A minibinder against a Vibrionaceae 4,5-dioxygenase

The target, a 4,5-dioxygenase from Vibrionaceae or possibly one domain of it: MQLNENRQYPQNLHHHYHAHVYFDSSSAAFAQQLRESIHHQLGVEIGRFHRKKVGPHTMWSYQILFQKNNFDTVVNWLELQRKHLSILIHGVTGDDYLDHTDNAYWLGESVELDLSAFTASPKMT

The starting design, a 65-residue minibinder: MSKAERERAYDIAHDAFMAQKAARGKPPPVAEARAKALKVLGKVLPEKDAEYIWQLLFEDMYINP

Backbone model:
Amino acid sequence: MQLNENRQYPQNLHHHYHAHVYFDSSSAAFAQQLRESIHHQLGVEIGRFHRKKVGPHTMWSYQILFQKNNFDTVVNWLELQRKHLSILIHGVTGDDYLDHTDNAYWLGESVELDLSAFTASPKMT
Amino acid sequence: MSKAERERAYDIAHDAFMAQKAARGKPPPVAEARAKALKVLGKVLPEKDAEYIWQLLFEDMYINP
């Protein structure tokens, strides 16, 4: 049984994770510098640097993909390096709504999410 | 496509998506979003490139939240 010594950190209960680093026009330069540091120091997969709102995200953002075996390393590093940026950390379980609610944790101040994207019924023909 | 061309094309498709979302109060159905994206992109890109840009938008809006 995993001991939970700090309730501010998410529990490592899943196999796959995303983190989303949020920024705006005033913090974009730092967010870009942080993205380079993540690449060079953590070596995790990082998505595109968006100066646009995508999916449920109501600020500009980029995502980081990581796994159960490096969860503690990634989460602790992000907490120490993010400064004022908010970061969403969530499990990737196949249930997007749950992943952005019960399976979600925040480093820093939370950002309101637009969950209406998860009520859409995607159909590919 | 160059990075600049891809970013410009993505912006065009993104603007079309956000207009549909604003009109509906929520994201459009995927088929409707795809049809609109390919229509606006088809004015400035060959079909294969337009499909590539749509795939990026589709992943951002519907697949990898």

The site on the target includes a largely basic loop region containing R48, H50 and K52 through H57. Strands contribute H18, H20, Q63 and H90, helices supply D96, H100 and S116 through F118, and D114 and M124 lie in loops. The binder faces this surface with three helices, a connecting loop and its C-terminal tail. All structures and binding effects described here are inferred by computation, not observed. Each trial mutates the best design so far and is compared with it.

Trial 1 makes H14L and A31S. H14, in the binder's first helix, lies against target K52 and hydrogen bonds to the backbone of target K53, while A31, in the second helix, has no lasting contact. The variant is predicted to bind far worse, and the starting design stays. No reliable bound structure emerges. Leucine has no side-chain group that could make the histidine's hydrogen bond, a plausible cause, although A31S may contribute.

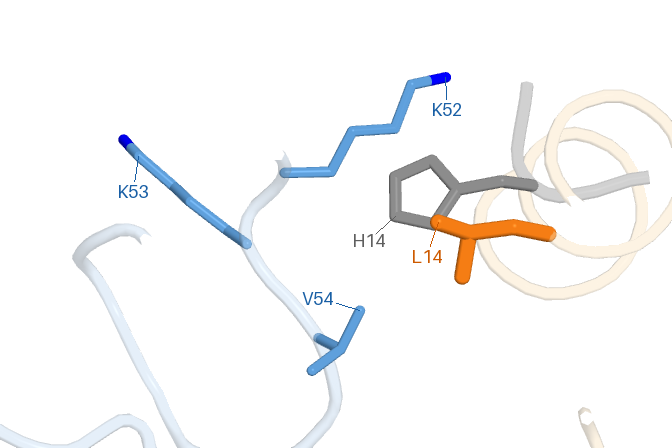
H14L beside target K52, K53 and V54, with the old side chain gray, the new one orange and target residues blue. In every panel, a dashed line is a polar contact in that particular model; the text goes by what most predictions agree on, which may be fewer bonds.

Trial 2 combines V30I and D60Y. V30, in the second helix, rests on target M124. D60, in the third, forms a salt bridge with target R48 and touches target V54. The calculation strongly disfavors the pair, and neither is kept. The variant cannot be placed with confidence. Tyrosine puts a bulky neutral ring where a carboxylate met arginine, which may matter more than the extra carbon at position 30.

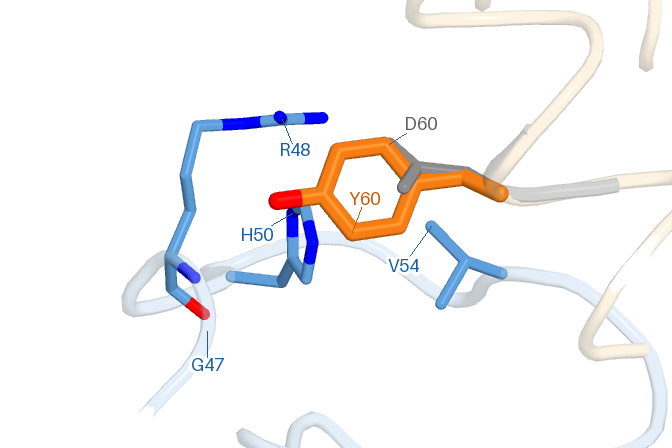
D60Y near target G47, R48, H50 and V54, with the variant overlaid on the earlier design's pose.

Trial 3 introduces H14Y and L56M, replacing the histidine at target K52 and K53 and a third-helix leucine that leans on target R48. The modelled interaction gets stronger, and this becomes the best design so far. Y14 retains both the K52 contact and the bond to the K53 backbone, M56 still meets R48, and binder Y10 now also lies against K52. Tyrosine offers a broad face to a lysine chain along with a hydrogen-bonding group, which probably suits this loop, though the two mutations are not separated.

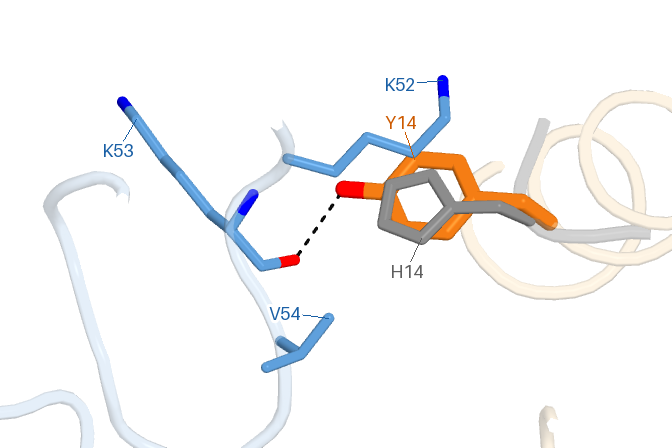
H14Y with target K52, K53 and V54.

Trial 4 tries A31P, at a position with no persistent target contact, and M56L, which reverses the change beside target R48. Predicted binding is essentially unchanged, so the trial 3 design remains. P31 finds no partner, and L56 only grazes R48. This hints that methionine at position 56 matters little.

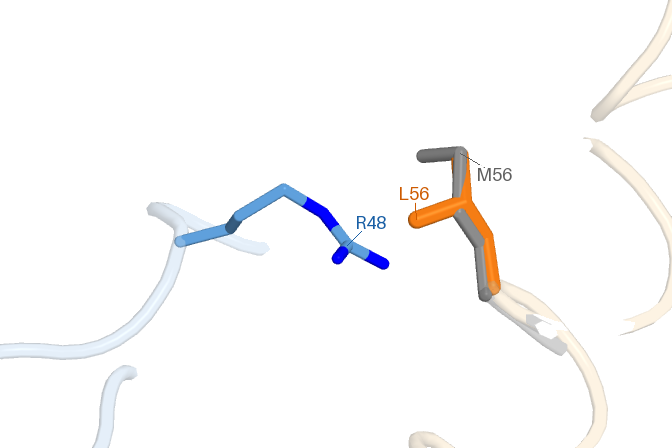
M56L next to target R48.

Trial 5 pairs Y14S, at target K52 and K53, with P65Y. P65 is the binder's last residue. Its backbone hydrogen bonds to target H20, H57 and H100, and it nestles against target P56, D96, H100 and F118. The variant underperforms badly in silico and is dropped. S14 still touches K52 but loses the K53 bond. Y65 exchanges the H57 bond for one to H90, and adds contact with target G55 and a bond to the backbone of target A117. Nearby, binder Y62 reaches target A120, while binder N64 loses its backbone bond to target Q63. Serine may be too short to reach K53, or the terminal ring may displace the tail.

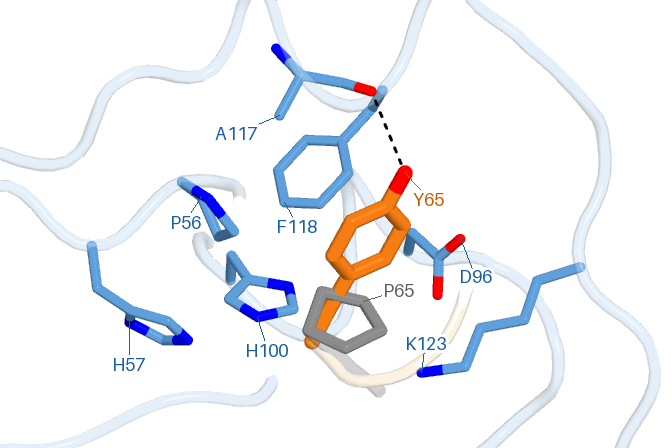
P65Y among target P56, H57, D96, H100, A117, F118 and K123.

Trial 6 makes P29Q, in a binder loop position without a steady partner, and M56D, beside target R48. The design is predicted to bind worse, and both are discarded. Q29 brushes target A120, and binder P65 loses contact with target D96. D56 touches R48 but forms no salt bridge, so it may bear the cost of a charge at the interface without the reward.

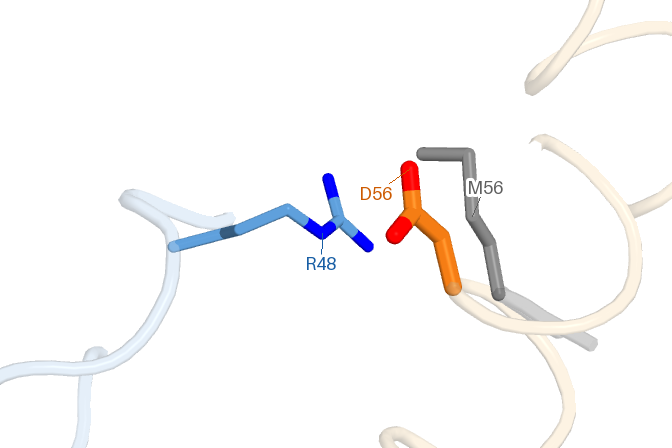
M56D next to target R48.

Trial 7 combines P28F and D60E. P28, in the same loop, has no regular target contact, whereas D60 pairs with target R48 and touches target V54. The modelled interaction gets much weaker, and neither mutation survives. The calculation yields no dependable arrangement. Glutamate keeps the charge, so either the shorter reach of aspartate matters or the loop suffers from exchanging a rigid proline for phenylalanine.

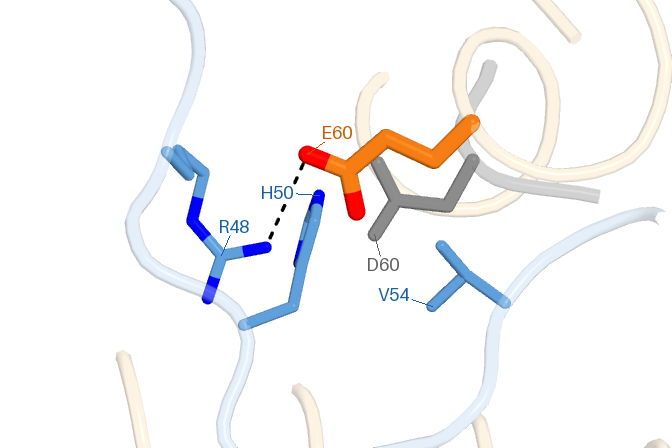
D60E with target R48, H50 and V54.

Trial 8 places aspartate at two positions through Y14D and M56D, replacing the partner of target K52 and K53 and the neighbor of target R48. The result is heavily disfavored by the calculation and is set aside. No trustworthy complex is found. Acids might seem natural opposite lysine and arginine, but both mutations remove surface that lay against those long side chains.

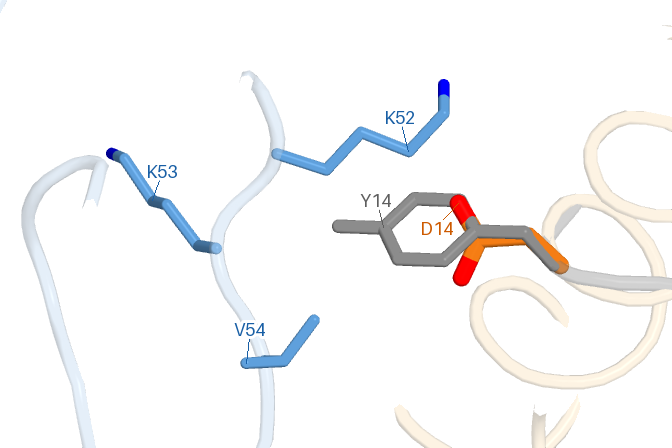
Y14D near target K52, K53 and V54, with the variant overlaid on the earlier design's pose.

Trial 9 makes Y14A and K26R. Y14 engages target K52 and K53, and the loop residue K26 just skims target S116. Predicted binding falls sharply, leaving the trial 3 design in place. The binding mode is uncertain. Since K26R conserves charge at a marginal contact, loss of the tyrosine ring and hydroxyl is the likelier explanation, though it is not isolated.

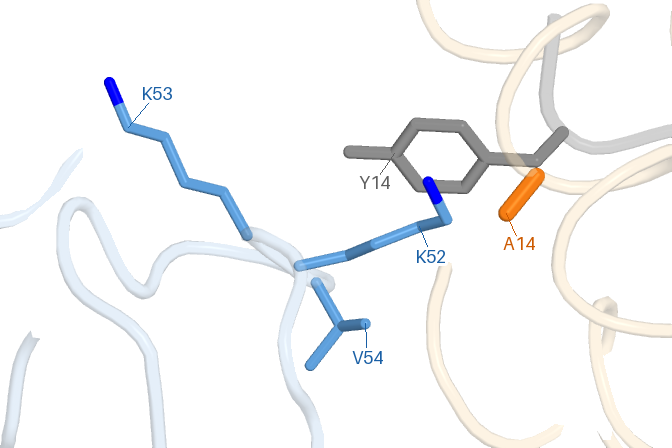
Y14A with target K52, K53 and V54.

Trial 10 tests P28K, at the loop position lacking a partner, with M61W, where a third-helix methionine rests on target V54. The variant underperforms in silico and is not retained. K28 makes no stable contact, and W61 touches target G55 as well as V54. The contacts do not explain the decline.

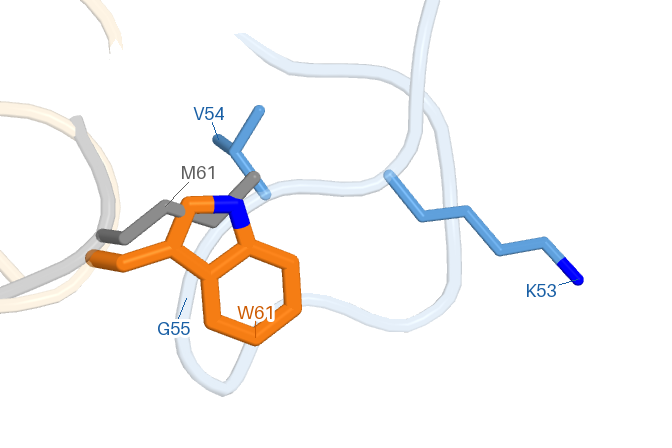
M61W with target K53, V54 and G55.

Trial 11 combines M56L, beside target R48, with P65L, replacing the terminal proline held by target H20, H57 and H100 and bordered by P56, D96 and F118. The design is predicted to bind far better and becomes the best design so far, with both mutations carried forward. L56 makes only a glancing contact with R48. The backbone of L65 bonds to target H20, H90 and H100, and the residue sits against P56, D96 and F118. Binder D60 also gains contact with target H50. Freed from the proline ring, the terminus may settle more comfortably among the histidines. The neutral result with M56L in trial 4 points toward P65L, although it is never tested alone.

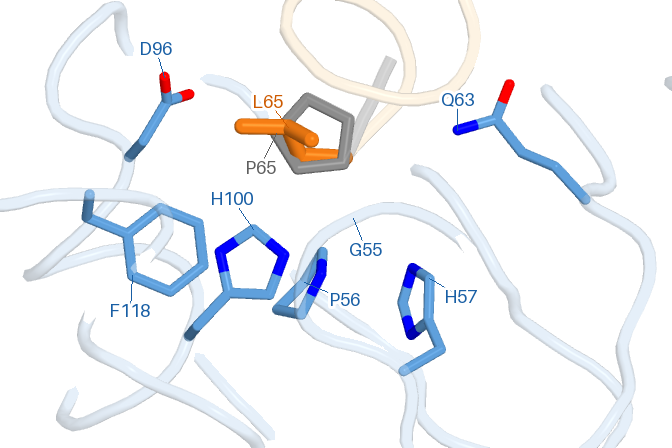
P65L among target G55, P56, H57, Q63, D96, H100 and F118.

Trial 12 makes Y14E, at target K52 and K53, and P27A, where a loop proline covers target S116 and A117. The modelled interaction weakens greatly, and the trial 11 design stands. E14 forms a salt bridge with K52 but lacks the bond to K53. A27 trades the proline's surface contacts for a backbone-to-backbone bond with S116, and binder D60 loses target H50. The new polar links apparently fail to repay what the two rings provided.

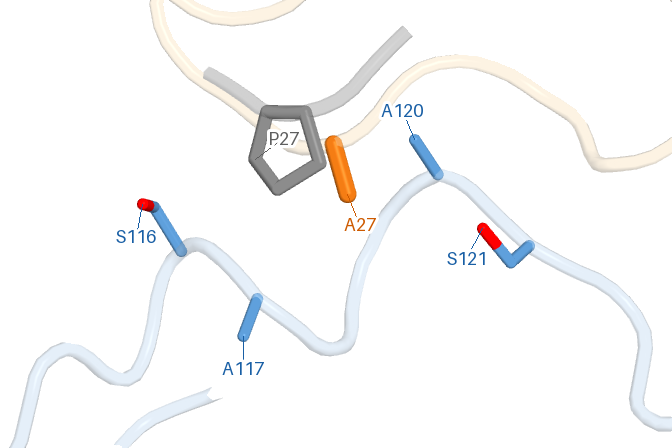
P27A with target S116, A117, A120 and S121.

Trial 13 introduces Y14I and L65M, changing the tyrosine at target K52 and K53 and the leucine against target P56, D96 and F118. The calculation disfavors this by a wide margin, and both are rejected. The binder has no well-defined placement. Isoleucine, like leucine in trial 1, is hydrophobic but cannot hydrogen bond through its side chain. That could account for the result, leaving the effect of methionine unknown.

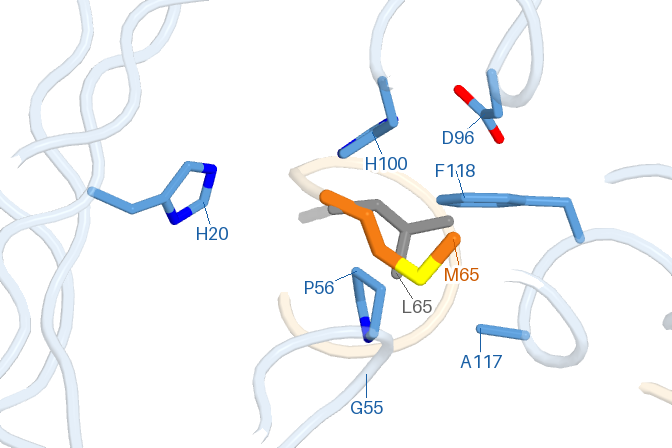
L65M among target H20, G55, P56, D96, H100, A117 and F118.

Trial 14 pairs D60N with L65F. D60 bridges to target R48 and touches target H50 and V54, while L65 occupies the histidine-lined pocket. The variant is predicted to bind much worse and is abandoned. It adopts a different pose, with N60 against target H18. F65 lies along the target's E45, I46, G47, Q63 and L65 and forms a backbone-to-backbone bond with R48. Losing the charge, enlarging the terminal side chain, or both may destabilize the original arrangement.

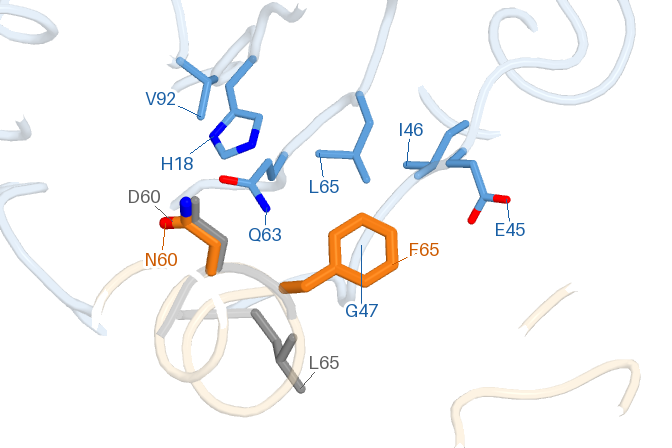
L65F and D60N with target H18, E45, I46, G47, Q63, L65 and V92, the earlier binder overlaid on the variant's pose.

Trial 15 makes K21E and K26H. K21, in the first helix, forms a salt bridge with target D114, and K26 lies at the edge of the interface. The modelled interaction gets weaker, so both lysines stay. H26 touches target T119, while E21 puts a negative charge close to D114. Turning attraction into repulsion is a likely contributor.

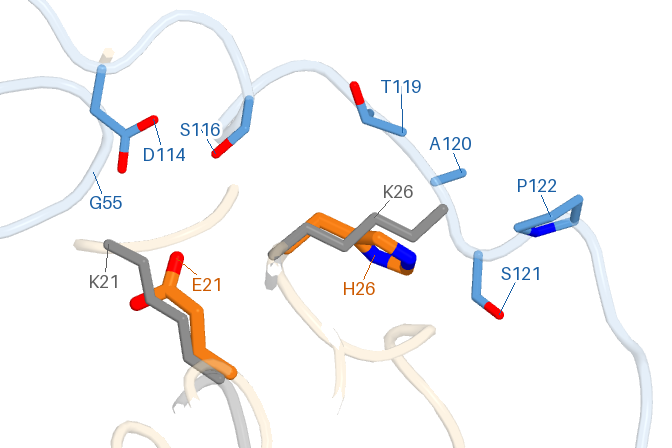
K26H and K21E with target G55, D114, S116, T119, A120, S121 and P122.

Trial 16 combines P28D, at the loop position with no steady contact, and V30F, replacing the valine on target M124. The pair is disfavored by the calculation and is not adopted. Neither new residue holds a contact with the target. The larger ring may not fit where valine did, and removing the proline may loosen the loop.

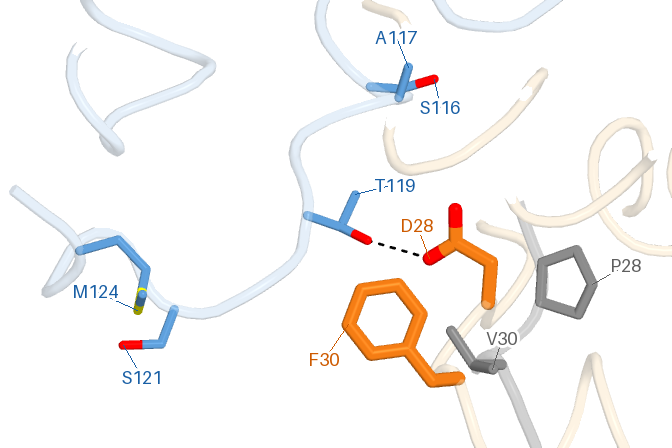
V30F and P28D with target S116, A117, T119, S121 and M124.

Trial 17 tests L56F and L65Q. L56 grazes target R48, and L65 rests on target P56, D96 and F118 while bonding to the histidines. The variant performs about equally in silico, and the trial 11 design is kept. F56 makes fuller contact with R48, and binder K26 settles against target S116. Q65 loses P56 and D96 but retains F118 and the backbone bonds to H20, H90 and H100. The terminal side chain apparently need not be hydrophobic, although gains elsewhere could mask a loss.

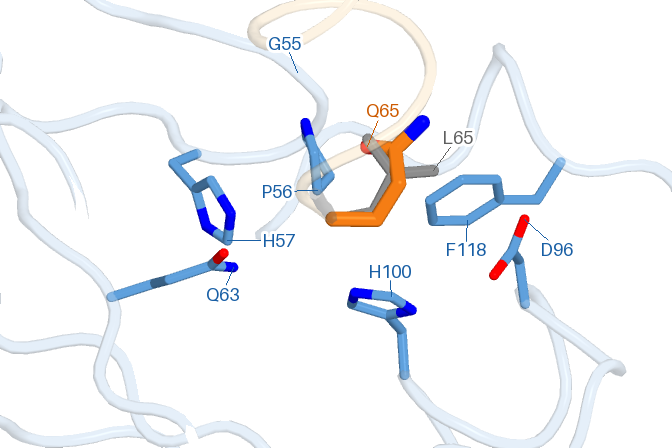
L65Q among target G55, P56, H57, Q63, D96, H100 and F118.

Trial 18 makes Y10K and L56R. Y10, in the first helix, lies against target K52, and L56 lightly touches target R48. Predicted binding is far worse, and neither is kept. K10 has no stable partner. R56 contacts R48 and bonds to it through the binder backbone, but brings like charges together. Binder Y14 loses its bond to target K53, P27 loses target S116, and D60 loses target H50. Added positive charge facing a basic loop plausibly unsettles the wider interface.

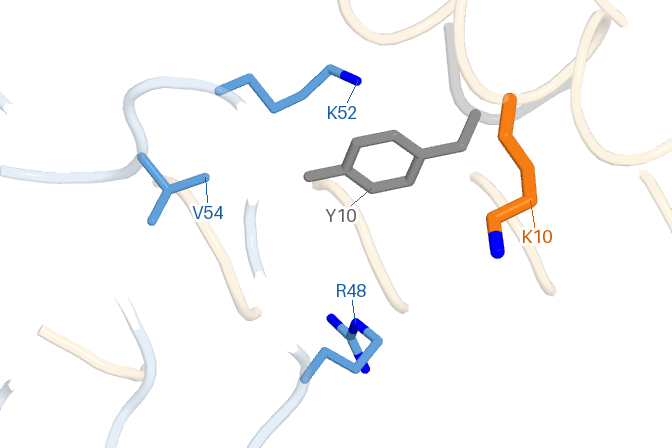
Y10K with target R48, K52 and V54.

The best design overall comes from trial 11. It differs from the start by H14Y and P65L, position 56 having returned to leucine, and is predicted to bind far better, with a confidently modelled interface.

The final sequence: MSKAERERAYDIAYDAFMAQKAARGKPPPVAEARAKALKVLGKVLPEKDAEYIWQLLFEDMYINL

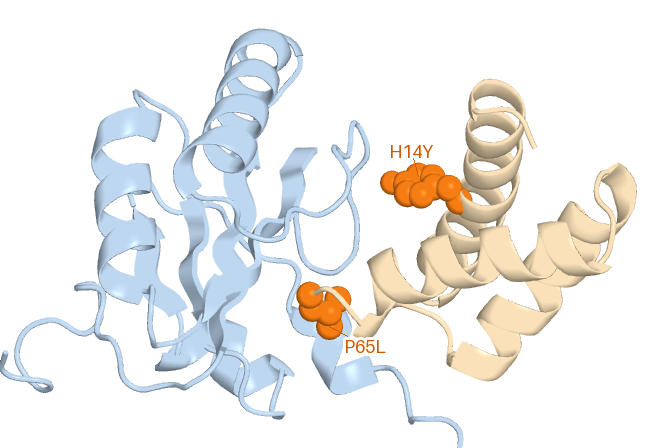
The final complex, with the target pale blue, the binder pale orange and side chains that differ from the start as orange spheres.

Because mutations come in pairs, the preferences at individual positions remain inferences. At target K52 and K53, the predictions favor a ring that can also hydrogen bond at binder position 14, with tyrosine in the best design, supported by Y10 and the D11 salt bridge. Every variant with a small, aliphatic or acidic residue at 14 fares far worse. Opposite target R48, they favor aspartate at 60, with M61 against target V54 and an uncharged, hydrophobic residue at 56, where leucine, methionine and phenylalanine all appear acceptable.

At the C terminus, the predictions favor a backbone that bonds to target H20, H90 and H100, with leucine against F118 and glutamine as a possible alternative. Aromatic residues and methionine there occur only in poorly ranked variants, each with another suspect mutation. Elsewhere, the calculations favor K21 opposite target D114, P27 over target S116 and A117, and a compact V30 on target M124. They argue against placing like charges beside R48 or D114, replacing the loop prolines, and adding bulk at positions 30 and 61.